# Single substitutions in a nanobody against a winged helix-turn-helix regulator

The target was a winged helix-turn-helix transcriptional regulator from Haloferacales.

Target sequence: MNPEHLRDADKGILDELKTGRANAPLLAERLDYSKQYVRERLVILKREGHIRSLGYGLYEFVNDPRETHGED

Starting nanobody, numbered sequentially along the chain: DVQLVESGGGLVQPGGSLRLSCAASGDIFSIISMGWYRQAPGKQRELVATIFDNGRTYHADSVKGRFTISRDNAKNTVYLQMNSLRPEDTAVYYCNATVRLRSGRYEQYWGQGTLVTVSS

Structure prediction before any mutation:
């Protein structure tokens, strides 16, 4: 997706997943968002191909649109 | 094939402590996460704590400061130290693991459950 469309939560999720796999509860706690909001953003980031679901509520990093577009 | 074996449940008075253990064995390439869920009578199963492959931990708000998840990587064993137990902690506690099998597939496994009863 266009890096300019990343929300603050999306940036945080991507940064956290670069360090290791996580579920929505861990991400919500670390980023200080609700679990529901984090789950909504995880769906979007997965649909856009930036993260992958391992099943069972676990996610892993694939790529960062800020890096592939050179816009960090 | 993977097996999770739980132990450490029992009857304890309010304010007491218990330590749960869960050992994973079998066709494991890597463990992605291990954790504990609990289910009280008439309630939905809820996440209690998780430890991830990079060592990060999550604890549910209801147990923060009282429960601590930890892991012994050499033994593929996860622990839940439960302190300051309350009657509302009474539940069957289930170990859970998400693993990558040697085939490359990711699968989730559950233990048999261990009963924790907190009552005077």
């Amino acid at each position: 997706m266009n890096p300019e469309h990343l929300r603050d939560a999306d940036k945080g999720i991507l940064d956290e997943l670069k360090t290791g796999r996580a579920n929505a509860p861990l991400l919500a706690e670390r980023l200080d968002y609700s679990k529901q909001y984090v789950r909504e953003r995880l769906v979007i980031l997965k649909r856009e191909g930036h993260i992958r679901s391992l099943g069972y509520g676990l996610y892993e990093f694939v790529n960062d649109p800020r890096e592939t577009h050179g816009e960090d | 094939d993977v097996q999770l074996v739980e132990s450490g449940g029992g009857l304890v008075q309010p304010g007491g402590s218990l330590r749960l253990s869960c050992a994973a064995s079998g066709d494991i390439f890597s463990i992605i996460s291990m954790g504990w869920y609990r289910q009280a009578p008439g309630k939905q199963r809820e996440l209690v704590a998780t430890i991830f492959d990079n060592g990060r931990t999550y604890h549910a708000d209801s147990v923060k400061g009282r429960f601590t998840i930890s892991r012994d990587n050499a033994k593929n064993t996860v622990y839940l130290q439960m302190n300051s137990l309350r009657p509302e902690d009474t539940a069957v506690y289930y170990c859970n693991a998400t693993v990558r099998l040697r085939s490359g597939r990711y699968e989730q496994y559950w233990g048999q459950g261990t009963l924790v009863t907190v009552s005077s």

Nothing was measured experimentally: all structures and binding effects were computational predictions.

## Design 1: Gln108→Phe

Gln108→Phe in the binder produced much looser predicted binding than the starting nanobody, which remained the running best. In CDR3, Gln108 lay against target Tyr56. The phenylalanine did too, but elsewhere binder Arg56 lost its packing against target Arg30. Pairing two aromatic rings evidently brought no benefit, although these contacts did not explain the size of the drop.

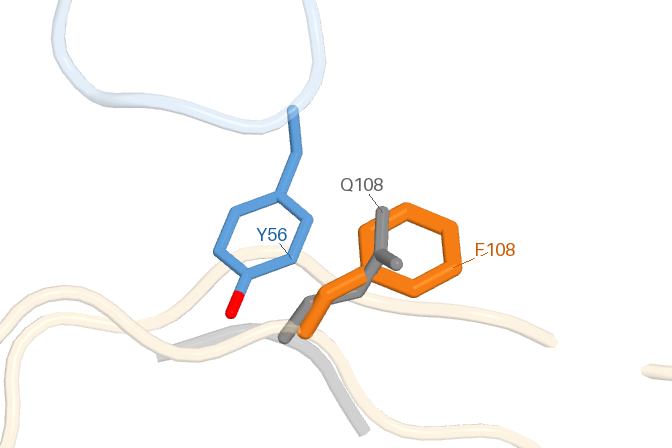
Gln108→Phe beside target Tyr56, with the old side chain in gray, the new one in orange and the target in blue. In every panel, a dashed line is a polar contact in that particular model; the text follows the consensus of the predictions, so the two can differ.

## Design 2: Arg105→Glu

The Arg105→Glu variant's predicted grip on the target was far looser than before. Arg105, in CDR3, had no consistent partner on the target, yet with glutamate the binder could not be placed reliably. Reversing the charge may have disturbed the loop or the overall electrostatics, but no direct contact accounted for the loss.

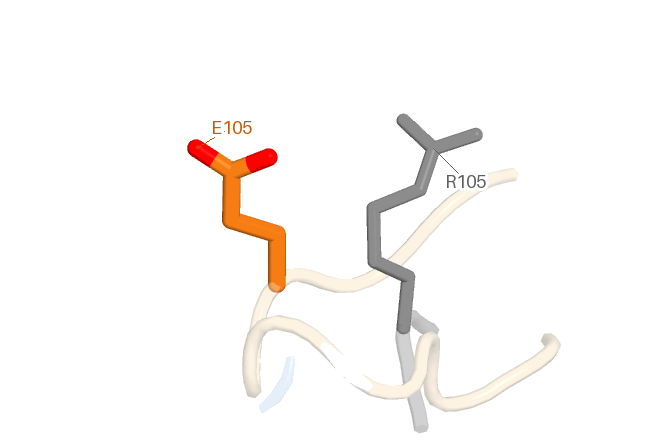
Arg105→Glu laid onto the earlier design's pose, with no target residue near enough to draw.

## Design 3: Asp53→Tyr

The Asp53→Tyr variant was predicted to engage the target much less strongly than the running best did. Asp53, in CDR2, formed a salt bridge with target Arg21, whereas the variant had no dependable binding mode. A bulky, neutral ring probably could not replace a small carboxylate facing a positive charge.

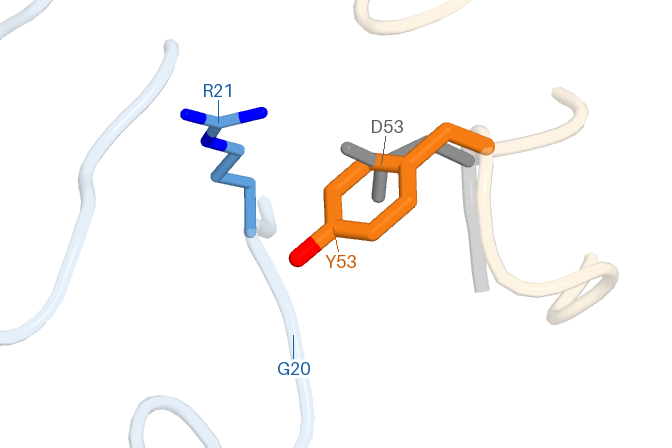
Asp53→Tyr laid onto the earlier design's pose, with target Gly20 and Arg21.

## Design 4: Thr98→Trp

Compared with the running best, Thr98→Trp produced much weaker computed binding. Thr98 of CDR3 rested against target Leu58, and with tryptophan the arrangement of the complex became uncertain. The indole may have been too large for a space that accommodated threonine.

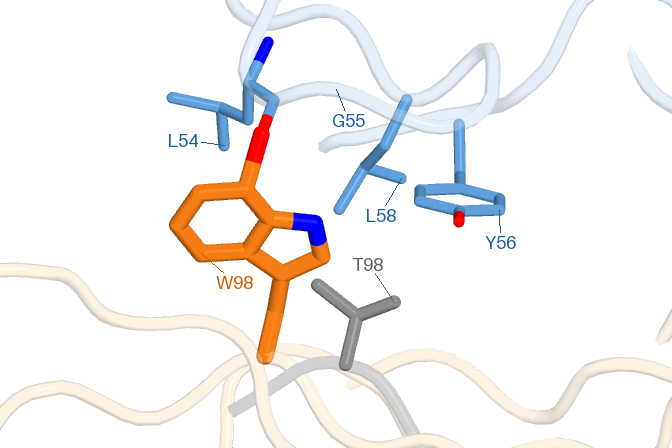
Thr98→Trp with target Leu54, Gly55, Tyr56 and Leu58.

## Design 5: Ser33→Val

The Ser33→Val variant's modelled grip on the target was tighter than before. Ser33, in CDR1, only grazed target Leu58, while valine packed against it. Exchanging a small polar side chain for a branched hydrocarbon probably gave the leucine a better hydrophobic partner with little added bulk. This design became the running best, and Val33 was carried forward.

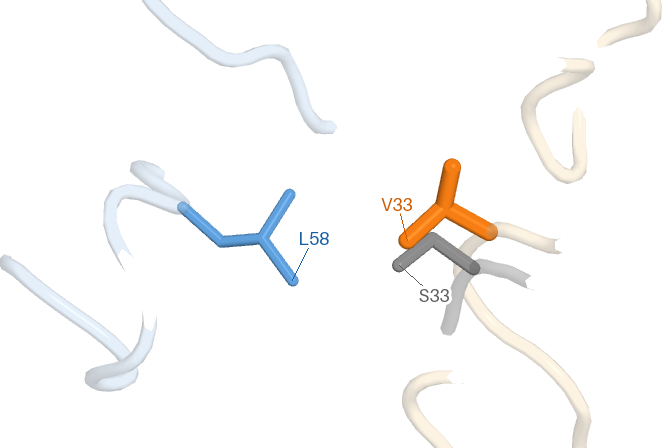
Ser33→Val beside target Leu58.

## Design 6: Ile32→Gly

The Ile32→Gly variant was predicted to engage the target more strongly than the running best did. Ile32 of CDR1 had packed against target Arg21 and Leu58, and glycine kept only a faint contact with Leu58.

The gains appeared in CDR2. Binder Asp53 now packed against target Arg21 and hydrogen-bonded to its backbone, while binder Asn54 gained packing against target Thr19. Removing the side chain may have let CDR2 settle closer, which suggested that a residue can make contacts of its own while hindering better ones nearby. Gly32 joined Val33 in the running best.

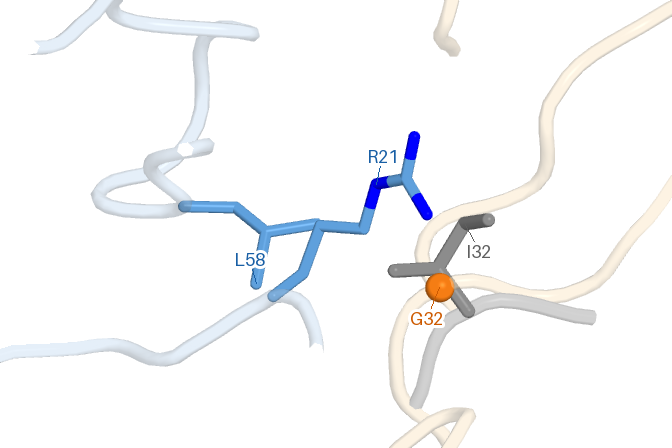
Ile32→Gly with target Arg21 and Leu58.

## Design 7: Arg56→Gln

Arg56→Gln produced far looser predicted binding than the running best. Arg56, in CDR2, formed a salt bridge with target Glu16, hydrogen-bonded to the backbone of target Glu16, Gly20 and Arg21, and lay against target Leu26 and Arg30. Glutamine merely brushed target Glu16 and Thr19. The binder also shifted, and its framework Leu47 lost contact with target Pro25.

The substitution removed a positive charge from beside target Arg30, but the arginine's network was apparently worth much more than any relief from repulsion.

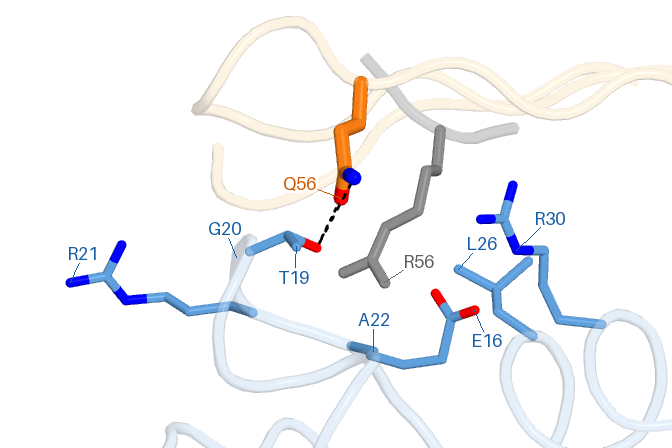
Arg56→Gln with target Glu16, Thr19, Gly20, Arg21, Ala22, Leu26 and Arg30.

## Design 8: Glu107→Phe

The Glu107→Phe variant's computed hold on the target was much looser than before. Glu107 of CDR3 hydrogen-bonded to target Tyr56, which the phenylalanine hardly reached. The substitution seemed to give up a polar bond without earning ring packing in return.

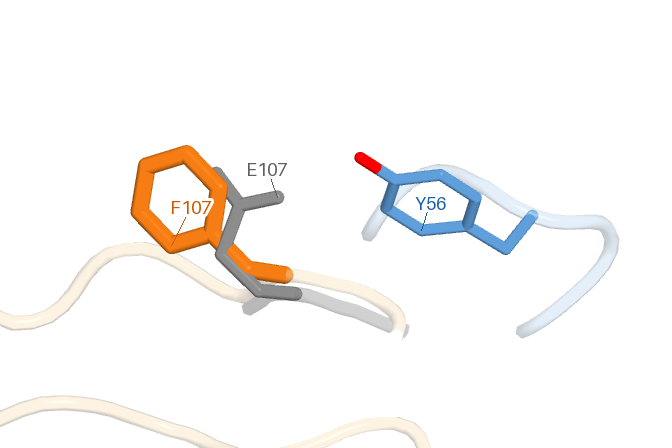
Glu107→Phe beside target Tyr56.

## Design 9: Phe52→Ser

The Phe52→Ser variant was expected to engage the target far less strongly than the running best did. Phe52, in CDR2, sat against target Ala22, Asn23, Leu26 and Leu58. With serine, no convincing complex emerged, probably because so small a side chain left this largely nonpolar patch uncovered.

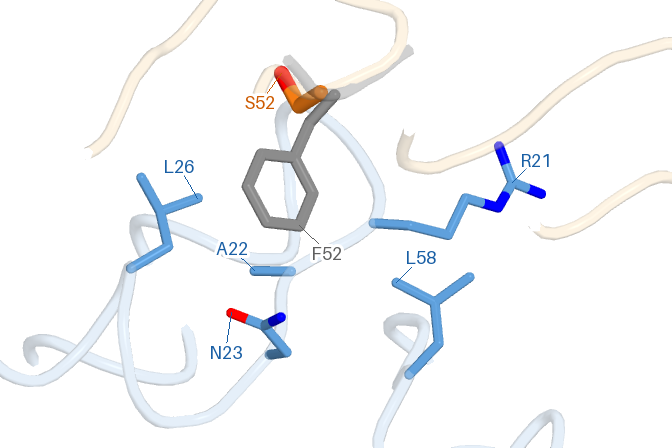
Phe52→Ser laid onto the earlier design's pose, with target Arg21, Ala22, Asn23, Leu26 and Leu58.

## Design 10: Gly32→Ala

Against the running best, Gly32→Ala produced much looser modelled binding. Glycine had skimmed target Leu58, and alanine made only marginal contact with that residue and target Arg21. Meanwhile, binder Asp53 lost its packing and backbone hydrogen bond with target Arg21, and binder Asn54 lost a hydrogen bond to target Thr19.

Both isoleucine and alanine at this CDR1 position therefore came without the extra Asp53 contacts. Even a methyl group may have obstructed the close fit, or the loop may have needed a backbone shape that glycine adopts more easily.

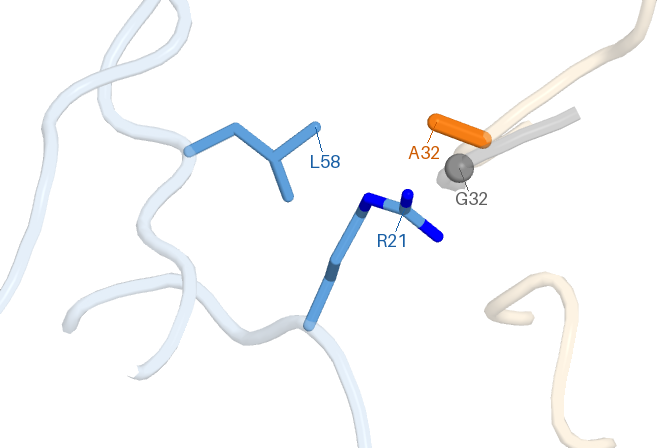
Gly32→Ala with target Arg21 and Leu58.

## Design 11: Gln108→Glu

The Gln108→Glu variant's predicted grip was far looser than that of the running best. Glutamine had rested on target Tyr56, but glutamate left the binder's placement in doubt. The two side chains are similar in shape, so the added charge or the lost hydrogen-bond donor was the likelier cause. Since phenylalanine also fared poorly, this CDR3 position seemed to prefer a neutral amide.

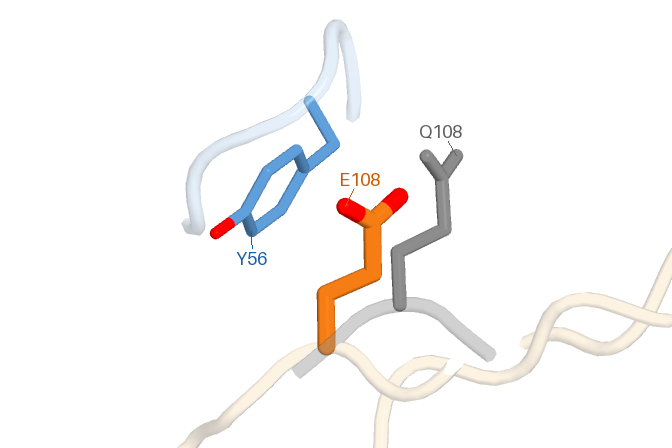
Gln108→Glu beside target Tyr56.

## Design 12: Phe52→Leu

The Phe52→Leu variant was computed to engage the target much less strongly than the running best did. Leucine kept the contact with target Ala22 and reached Arg21, but gave up Asn23, Leu26 and Leu58.

Its CDR2 neighbors changed too. Binder Asp53 lost its packing and backbone hydrogen bond with target Arg21, and binder Asn54 traded a hydrogen bond to the target backbone at Thr19 for one at Arg21. Hydrophobicity alone appeared insufficient without the reach and flat face of the ring.

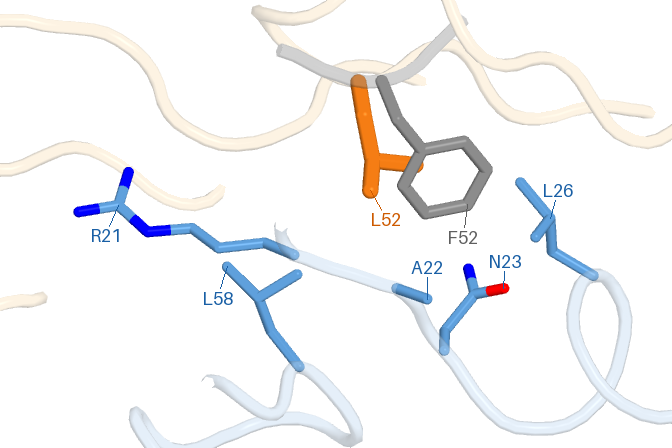
Phe52→Leu with target Arg21, Ala22, Asn23, Leu26 and Leu58.

## Design 13: Tyr106→Thr

Tyr106→Thr produced far weaker predicted binding than the running best. In that design, Tyr106 of CDR3 lay across target Leu54 and Leu58, whereas the variant yielded no trustworthy pose. Threonine retained a hydroxyl but was probably too short to cover the two leucines.

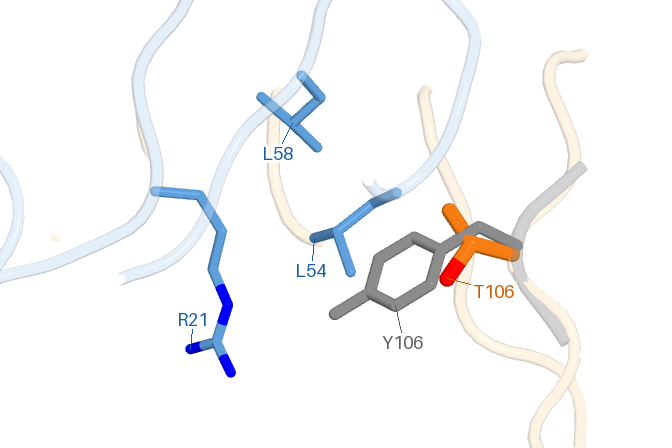
Tyr106→Thr laid onto the earlier design's pose, with target Arg21, Leu54 and Leu58.

## Design 14: Asn54→Ile

The Asn54→Ile variant's modelled grip on the target was much looser than before. Asn54, in CDR2, hydrogen-bonded to both the side chain and backbone of target Thr19 and packed against Thr19 and Gly20. With isoleucine, the binding geometry was unresolved. Its side chain cannot form hydrogen bonds, which likely made it a poor match for this polar spot.

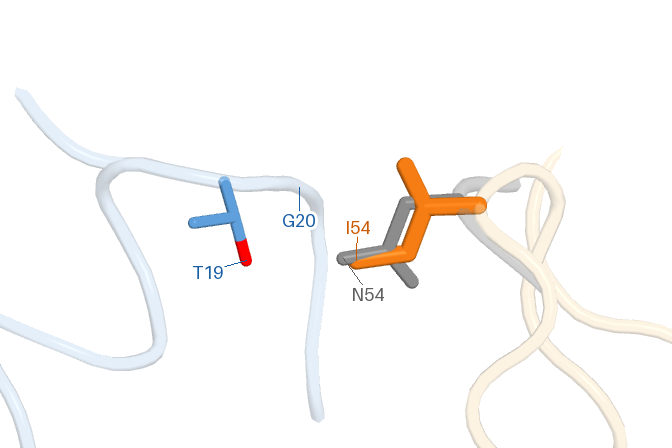
Asn54→Ile laid onto the earlier design's pose, with target Thr19 and Gly20.

## Design 15: Phe52→Glu

The Phe52→Glu variant was predicted to engage the target far less strongly than the running best did. The ring had spanned target Ala22, Asn23, Leu26 and Leu58, and without it the binder had no well-defined position. Burying a carboxylate there would probably be costly, and like serine and leucine, glutamate lacked a broad aromatic surface.

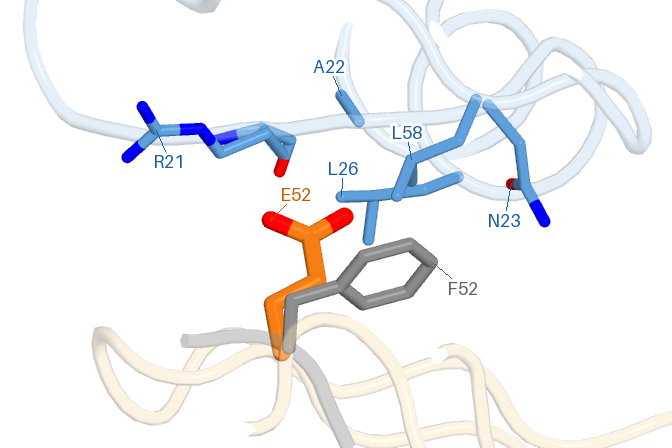
Phe52→Glu laid onto the earlier design's pose, with target Arg21, Ala22, Asn23, Leu26 and Leu58.

## Design 16: Asp53→Tyr

Asp53→Tyr, now made in the binder carrying Gly32 and Val33, produced much looser computed binding than the running best. Here Asp53 held target Arg21 through a salt bridge, packing and a backbone hydrogen bond. Tyrosine again gave no reliable complex, consistent with a need for a compact acidic residue in either background.

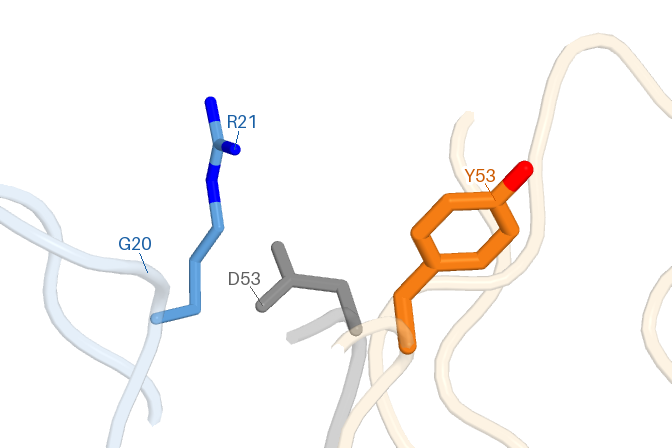
Asp53→Tyr laid onto the earlier design's pose, beside target Gly20 and Arg21.

## The overall best design

The best design carried Ile32→Gly/Ser33→Val. It was predicted to bind far more tightly than the starting nanobody, and its interface was modelled with confidence.

Final sequence: DVQLVESGGGLVQPGGSLRLSCAASGDIFSIGVMGWYRQAPGKQRELVATIFDNGRTYHADSVKGRFTISRDNAKNTVYLQMNSLRPEDTAVYYCNATVRLRSGRYEQYWGQGTLVTVSS

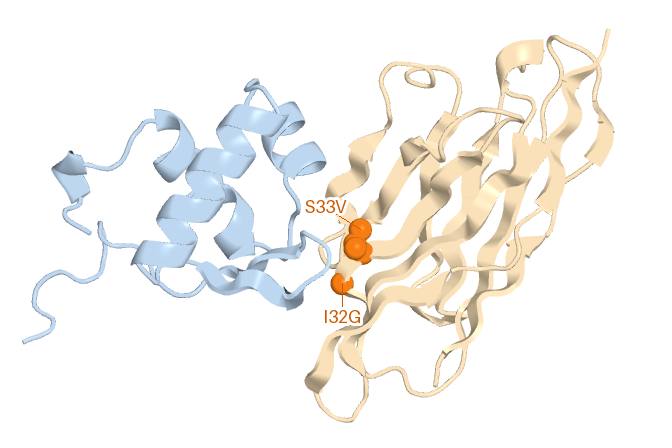
The whole final complex, with the target in pale blue, the binder in pale orange and the Ile32→Gly/Ser33→Val sites as orange spheres.

## What this target wanted from a binder

The predictions favored a CDR2 fitted closely to the target's Gly20–Asn23 loop and its flanking helices. On the binder, that meant an aromatic ring at 52, a short acid at 53 facing target Arg21, a hydrogen-bonding amide at 54 facing target Thr19, and an arginine at 56 reaching target Glu16 and the nearby backbone. Glycine at binder position 32 appeared to permit this fit.

They also favored covering target Leu58 with the compact binder residues Val33 and Thr98 and the rings of Phe52 and Tyr106. Target Tyr56 was best served by the binder's polar Glu107 and Gln108. Binder Leu47, Tyr58 and Lys64 added contacts around target Pro25 and Glu29, but were never varied, so their importance remained untested.

The predictions argued against any of the tested side chains in place of binder Gly32, great bulk at 98, loss of the rings at 52 and 106, and new negative charge at 105 or 108. They also disfavored trading salt bridges or hydrogen bonds for hydrophobic bulk. Added hydrophobicity helped only at position 33, where a small side chain met a nonpolar partner already within reach.